The starting design was a 67-residue minibinder that laid two helices and the loop between them against a four-helix bundle protein from an unclassified Candidatus Saccharibacteria. All the structures and binding outcomes here were computed, and none was measured in an assay.

Target sequence: MSEENKYLLEERTLEFSVRIVKHCSRLKQPALQSIRDQLIRSATSIGANYAEANNAASRTDFRNKIFIAKKEAAETKYWLSLIIKLGDDTEEAQYLKEEAQGILMTLQKIINTLRDKSENRKR

Starting binder sequence: LTAAERAAFAKRRKELIAQRNEALNRDLALAFAPDANSPESKKAQKYYVKEFHRFFDELDELPPEDQ

In silico complex, binder last:
């Protein structure tokens, strides 16, 4: 992944989705099928909701989409924790869990900043 | 509004959303990486908030989409 992609959250979440899908393709146990599907759904939803925020027509819609993206990042962390406990304790799974946390924290900081610094609006 | 006026406002709405997207994502990592707390990061956060409200204020000036 190039250093340029780390400056754009949309690209960062897309690359994360790609890595999740590739990692899940290596999880071949039939018993993990449902967990794998849920992990892919939540992980790819992070970037999808962020992209929707970038196209929001109102402040409320923008904030809602950022909040949903954060929720999907938290759910993704849960699924990664689960597959790690079920035996997928690999460097890639741990990296993906850390990356999901980083994305979650960036989204939370956006939420906090828009809430806390709204005083810059006119009186 | 005429159909032509509705089309023009729809086009302007899309243009404003694209411009906002560009402005808000320009320095996003500097502003919002988990460890972003430098003076430069705080300036980027202030710019982000200012542009957020500016572009949504401009969007609010357009007629509502068809009801």
């Amino acid at each position: 992944m190039s250093e340029e992609n780390k400056y754009l959250l949309e690209e960062r979440t897309l690359e994360f989705s790609v890595r999740i899908v590739k990692h899940c393709s290596r999880l071949k146990q039939p018993a993990l099928q449902s967990i794998r599907d849920q992990l892919i759904r939540s992980a790819t939803s992070i970037g999808a909701n962020y992209a929707e925020a970038n196209n929001a027509a109102s402040r409320t819609d923008f904030r809602n989409k950022i909040f949903i993206a954060k929720k999907e990042a938290a759910e993704t962390k849960y699924w990664l924790s689960l597959i790690i406990k079920l035996g997928d304790d690999t460097e890639e799974a741990q990296y993906l869990k850390e990356e999901a946390q980083g994305i979650l924290m960036t989204l939370q900081k956006i939420i906090n900043t828009l809430r806390d610094k709204s005083e810059n609006r006119k009186r | 509004l005429t159909a032509a006026e509705r089309a023009a406002f729809a086009k302007r709405r899309k243009e404003l959303i694209a411009q906002r997207n560009e402005a808000l994502n320009r320095d996003l990592a500097l502003a919002f990486a988990p460890d972003a707390n430098s003076p430069e990061s705080k300036k980027a956060q202030k710019y982000y908030v200012k542009e957020f409200h500016r572009f949504f204020d401009e969007l609010d000036e357009l007629p509502p989409e068809d009801q």

Along the binder's first helix, Arg20 hydrogen-bonded to the backbone of target Asn54 and Ala56, while Leu24, Leu28 and Phe32 covered a surface that included target Phe62 and Ile110. The connecting loop offered its backbone to target Lys109. On the second helix, Tyr48, Val49, Phe52 and Phe56 lay across target Phe62, Ile110, Thr113 and Leu114, and His53, Asp57 and Asp60 gathered around target Arg59.

With Ala36His, in the connecting loop, the binder was predicted to grip the target worse. The alanine's backbone had hydrogen-bonded to target Lys109, whereas the histidine merely rested against that lysine. The backbone bond from binder Phe32 to target Thr106 also disappeared. Since both losses involved the main chain, the larger side chain probably disturbed how the loop sat. The starting design remained the current lead.

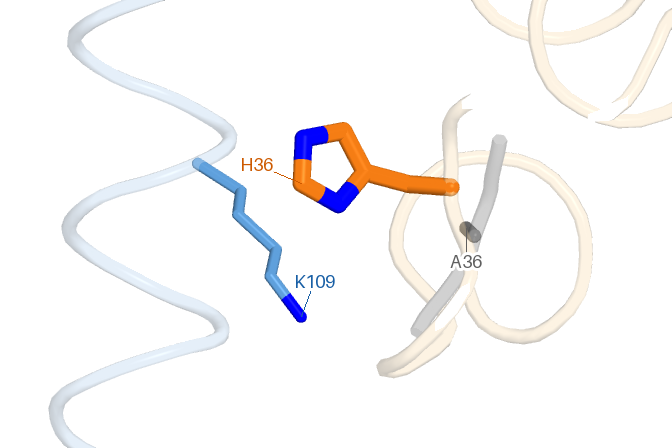
Ala36His beside target Lys109, with the old side chain in gray, the new one in orange and target residues in blue. The close-ups each come from a single predicted structure, whose polar contacts are dashed; the discussion ignores those that don't recur across predictions.

Owing to Tyr48Val, on the second helix, the modelled complex weakened greatly. The tyrosine had packed against target Ile110 and Leu114, but the short, branched valine only grazed Leu114. Binder Phe32 and Ala33 lost their backbone bonds to the target, and Leu28 left target Leu9. Some new packing appeared, including binder Leu59 on target Ala57. Valine seemed to give up the ring's contacts without bringing about an arrangement good enough to replace them, and the swap was dropped.

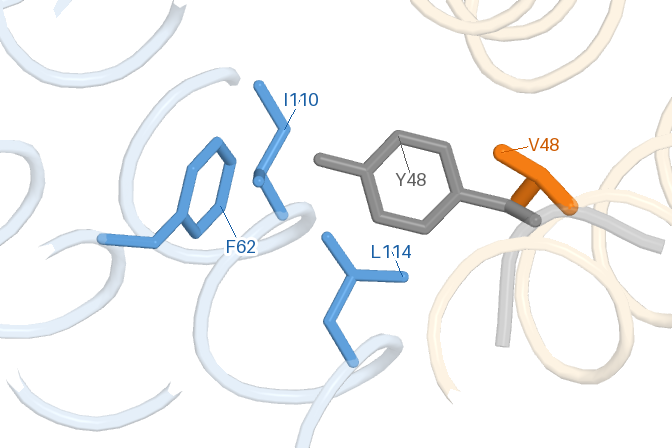
Tyr48Val with target Phe62, Ile110 and Leu114.

The Tyr48Arg mutant was set against the current lead, and its predicted binding was superior. The arginine also gave up the packing on target Ile110 and Leu114, and made no lasting contact of its own. Instead, the whole binder shifted. Its Arg13 and Ile17 came onto target Ala57, and Arg20 gained a bond to the backbone of target Ala53. In exchange, binder Asn25 lost its bond to target Tyr50, and Phe32 lost its Thr106 bond and its packing on Ile110.

Removing the ring could not be the whole explanation, given the valine result. A long, flexible, charged side chain is comfortable in solvent, and may have let the binder settle into a better pose. Tyr48Arg was carried forward as the current lead.

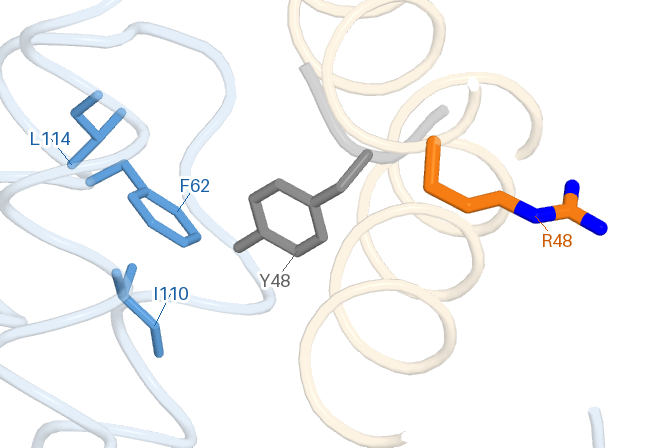
Tyr48Arg with target Phe62, Ile110 and Leu114.

The lead was altered by Asn21Tyr, on the first helix, and its predicted grip loosened. The asparagine had both packed on target Asn54 and hydrogen-bonded to its backbone. Tyrosine kept the packing but reached to target Glu10 for its hydrogen bond. Binder Leu24 gained contact with target Tyr50, while Arg13 left target Ala57, and both the His53 backbone bond and the Asp60 salt bridge to target Arg59 were lost. The small amide apparently fitted against the target's main chain in a way the ring could not, so Asn21 stayed.

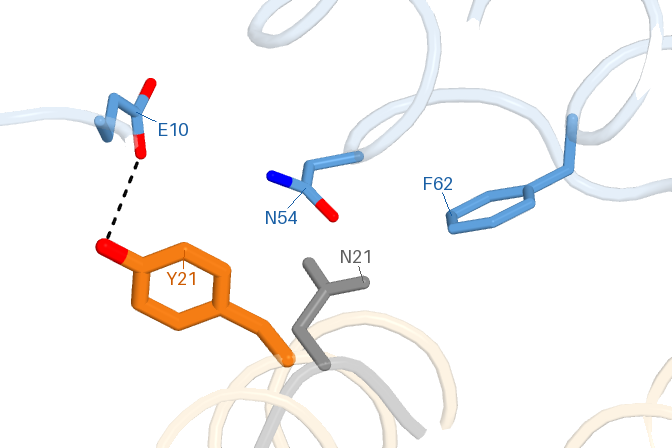
Asn21Tyr with target Glu10, Asn54 and Phe62.

Arg20Leu, at the neighbouring position, was a large loss for predicted binding. The arginine had bonded to the backbone of target Ala53, Asn54 and Ala56, where a helix runs out into a loop, and had also packed on target Phe62. Carbonyls at a helix end lack their usual partners, and a guanidinium group is well suited to capping them. Leucine can donate no such bonds, and the mutant could not be placed on the target with confidence. Arg20 looked like an anchor and was retained.

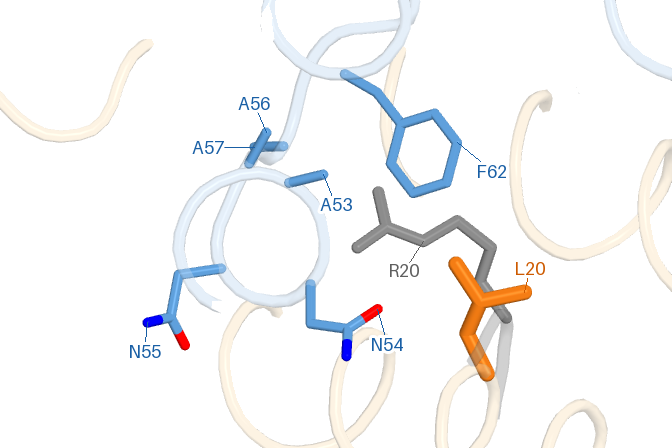
Arg20Leu, laid onto the earlier design's pose, with target Ala53, Asn54, Asn55, Ala56, Ala57 and Phe62.

With Asp60Gln, on the second helix, the binder was expected to grip about as well as before. The aspartate's salt bridge to target Arg59 gave way to glancing contacts with target Ala57, Ser58 and Arg59, and binder Arg13 slipped off Ala57. The ion pair seemed to be worth little, perhaps because binder Asp57 was also available to that arginine. The current lead was unchanged.

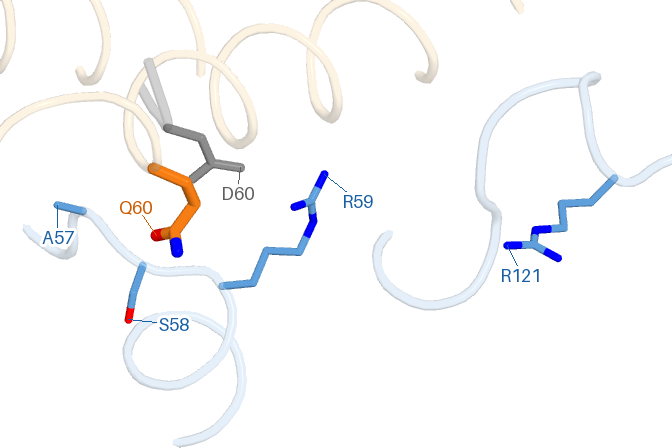
Asp60Gln with target Ala57, Ser58, Arg59 and Arg121.

After Ile17Lys, on the first helix, the computed complex held together much as before. Lysine preserved the isoleucine's packing on target Ala57, and also lay against target Asn55 and bonded to its backbone. Meanwhile binder Arg20 lost its bond to target Ala53, and Arg13 left Ala57. The gains and losses may simply have cancelled, and the swap was not kept.

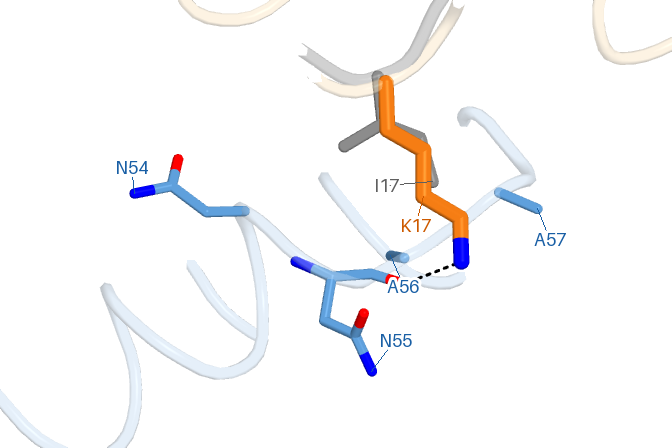
Ile17Lys with target Asn54, Asn55, Ala56 and Ala57.

Compared with the current lead, the His53Tyr mutant was far inferior in predicted binding. From the second helix, the histidine had linked separate parts of the target, hydrogen-bonding to Arg59 and to the backbone of Thr113 while packing on Leu114, Lys117 and Asn120. Tyrosine bonded to the backbone of target Thr113 and Leu114 and leaned on Asp116, but lost the link to Arg59 and the earlier packing. Binder Arg13 also came off target Ala57. The compact imidazole, which can both donate and accept hydrogen bonds, probably bridged this gap with a geometry the longer phenol could not match. His53 stayed.

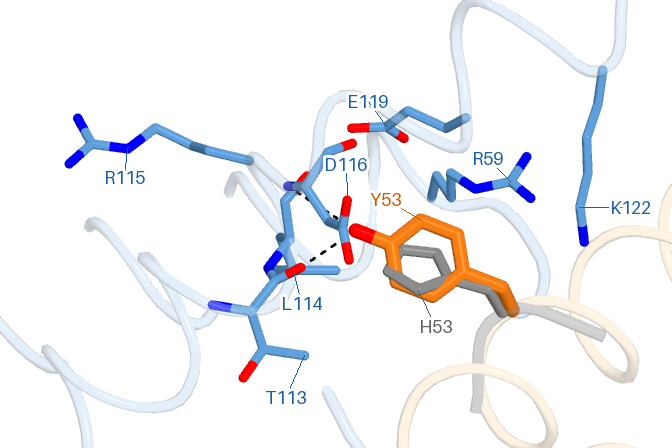
His53Tyr with target Arg59, Thr113, Leu114, Arg115, Asp116, Glu119 and Lys122.

Phe32Asn, at the end of the first helix, left the predicted grip as it was. The phenylalanine had rested on target Thr106 and Lys109, whereas the asparagine touched target Tyr7 instead. That a small polar residue could stand in for an aromatic ring suggested that this packing contributed little in the shifted pose. The lead kept Phe32.

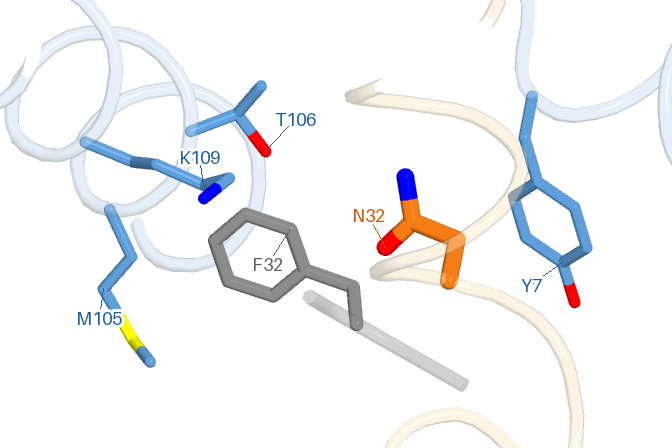
Phe32Asn with target Tyr7, Met105, Thr106 and Lys109.

Ile17Val was neutral for predicted binding. Valine sat on target Ala57 just as isoleucine had, and no other contact changed. The isoleucine's extra carbon was apparently not needed to cover so small a side chain, and the current lead stood.

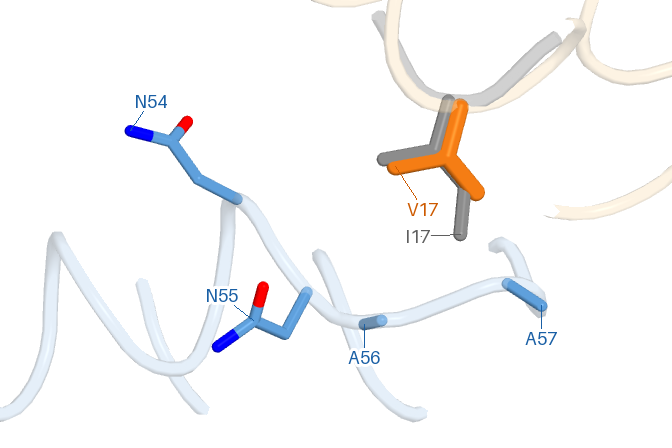
Ile17Val with target Asn54, Asn55, Ala56 and Ala57.

With Ile17Leu, the modelled binder again gripped about the same. Leucine packed on target Asn55 in place of Ala57. Binder Arg13 also left that alanine, while binder Phe56 moved onto it. With lysine, valine and leucine all tolerated, position 17 looked like a forgiving edge of the interface. Isoleucine remained there.

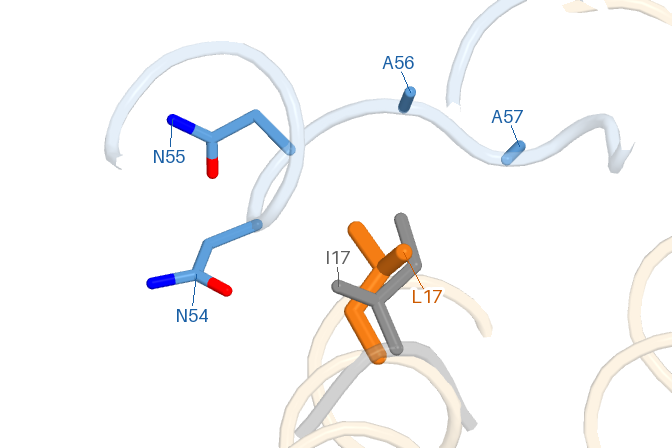
Ile17Leu with target Asn54, Asn55, Ala56 and Ala57.

Following Phe32Leu, the complex was predicted to be about as stable as before. The ring's packing on target Thr106 and Lys109 dwindled to a faint touch on Thr106. As with asparagine, the lack of a penalty implied that little depended on this side chain. The swap was not adopted.

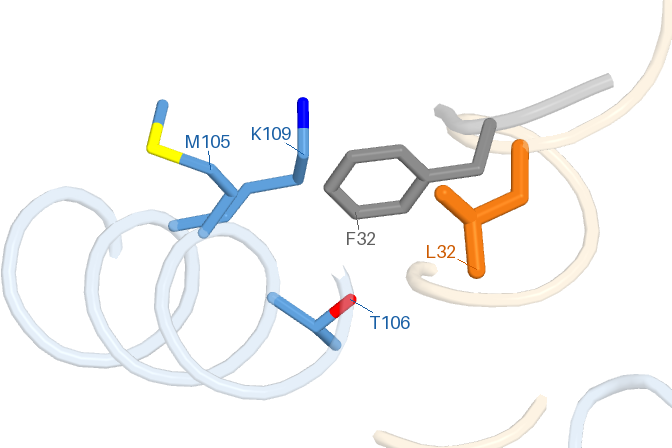
Phe32Leu with target Met105, Thr106 and Lys109.

The Leu28Met mutant, changed one turn earlier on the same helix, was indistinguishable from the current lead in computed binding. Leucine had packed on target Thr106, Lys109 and Ile110, and methionine kept only Ile110. Hydrophobic cover for that isoleucine may have been enough, though no polar residue was tried to test the idea. Leu28 stayed.

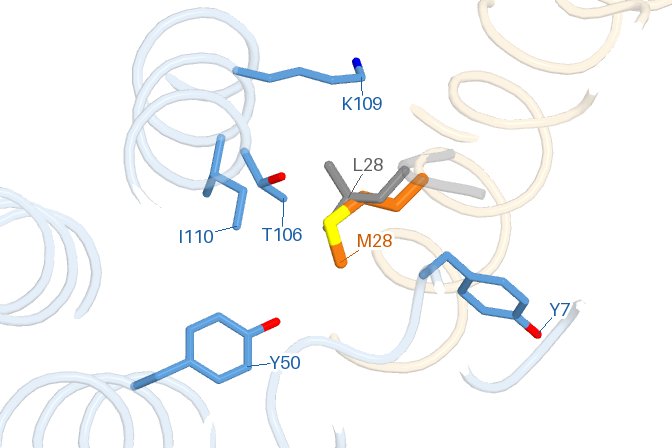
Leu28Met with target Tyr7, Tyr50, Thr106, Lys109 and Ile110.

The binder was altered by Arg13Glu, earlier in the first helix, and its expected grip was essentially unchanged. Glutamate packed on target Ala57 as the arginine had. Alanine offers no charge to pair with, so the contact probably needed only the aliphatic stem that both residues share. The lead kept its arginine.

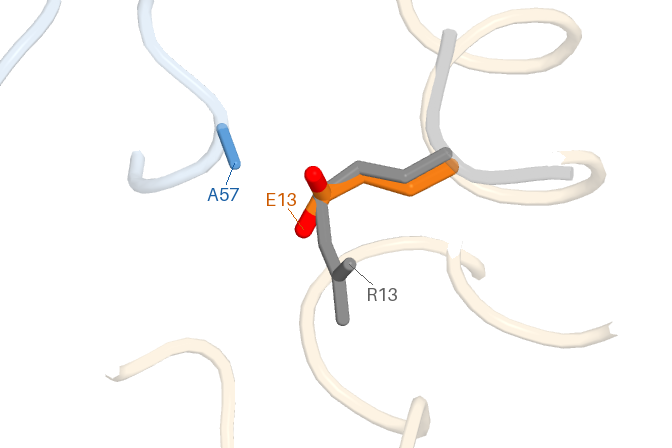
Arg13Glu with target Ala57.

Phe56Leu, on the second helix, was a gain for predicted binding. The phenylalanine had spread over target Ser58, Arg59 and Phe62, while leucine packed on Arg59 alone. Binder Asp60 exchanged its salt bridge with that arginine for a hydrogen bond to its backbone, and binder His53 lost its own backbone bond to Arg59 but kept the side-chain one. The contacts did not clearly explain the improvement, although a smaller hydrophobic residue may have let the helix sit more comfortably against the target loop. The swap was carried forward, making Tyr48Arg/Phe56Leu the current lead.

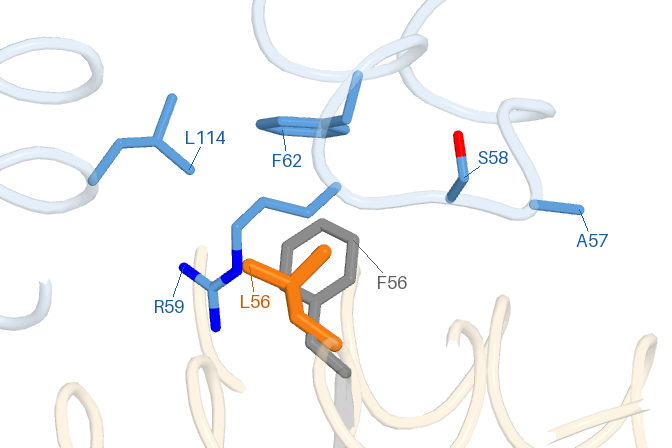
Phe56Leu with target Ala57, Ser58, Arg59, Phe62 and Leu114.

With Leu59Val, one turn further along the second helix, the binder was predicted to grip far worse. The leucine had packed on target Ala57, and with valine no reliable pose emerged. Valine is shorter and less favourable in a helix, and either property could have mattered. The swap was dropped.

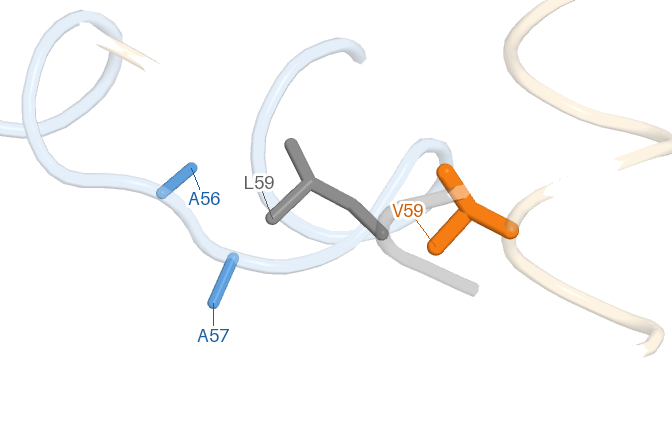
Leu59Val, laid onto the earlier design's pose, with target Ala56 and Ala57.

Owing to Leu59Tyr, the computed complex weakened sharply. Again the binder had no convincing placement, so nothing could be said about what replaced the leucine's contact with target Ala57. A bulky ring was no better a substitute than valine, which pointed to a need for a particular shape. Leu59 stayed.

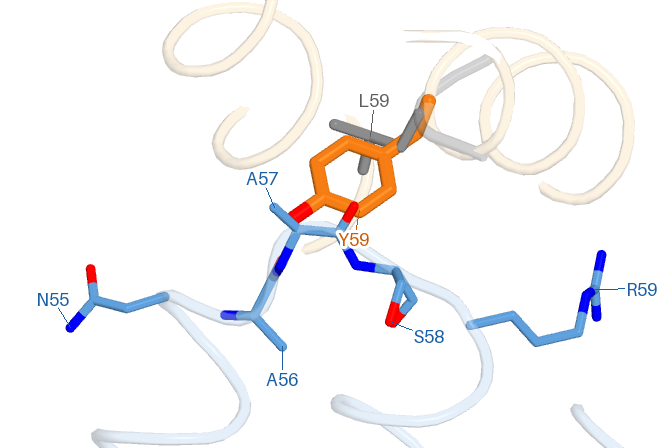
Leu59Tyr, laid onto the earlier design's pose, with target Asn55, Ala56, Ala57, Ser58 and Arg59.

Set against the current lead, the Leu59Glu mutant was far inferior in predicted binding. Glutamate is close to leucine in length but put a charge where the packing on target Ala57 had been, and its pose was likewise uncertain. That modest contact hardly explained such severe losses by itself, so the leucine may also have helped hold the binder's own helices together. This swap was not kept either.

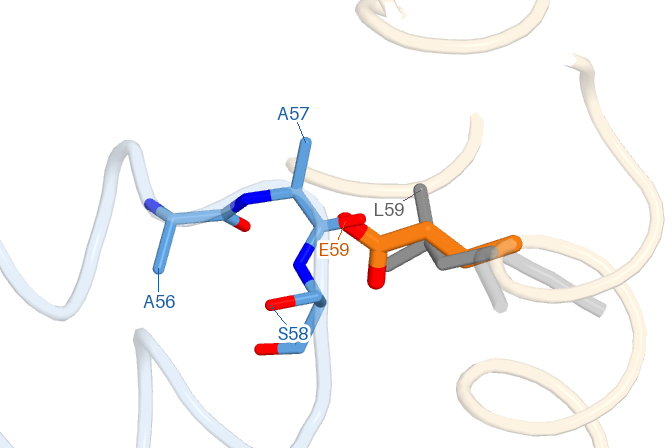
Leu59Glu, laid onto the earlier design's pose, with target Ala56, Ala57 and Ser58.

The best design overall was therefore Tyr48Arg/Phe56Leu. Its predicted binding was far better than that of the starting design, and its interface was modelled with confidence.

Final binder sequence: LTAAERAAFAKRRKELIAQRNEALNRDLALAFAPDANSPESKKAQKYRVKEFHRFLDELDELPPEDQ

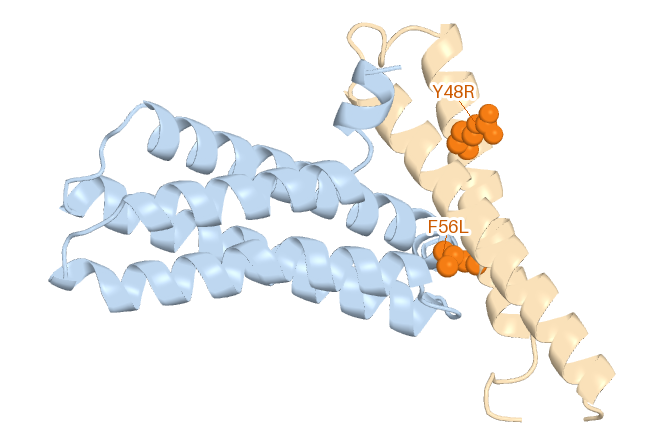
The whole final complex, with the target in pale blue, the binder in pale orange and the side chains that differ from the start as orange spheres.

The predictions favored a binder that held the target around the helix end and loop from Ala53 to Arg59. They called for arginine at binder position 20 and a small amide at 21 to bond to the target's backbone, histidine at 53 to bridge target Arg59 and Thr113, and leucine at 59 against target Ala57. Binder Leu24, Leu28, Val49 and Phe52 supplied hydrophobic packing across target Phe62, Ile110, Thr113 and Leu114, while Asp27 and Asp57 paired with target Lys109 and Arg59, although of these only Leu28 was varied. Leucine was preferred to phenylalanine at binder position 56, and arginine to tyrosine at 48, even though both made fewer direct contacts.

Binder positions 13, 17, 28, 32 and 60 tolerated the swaps tried without any predicted benefit. The changes the predictions argued against were leucine at 20, tyrosine at 21 or 53, valine at 48, histidine at 36 in the starting pose, and a shorter, aromatic or acidic residue in place of Leu59.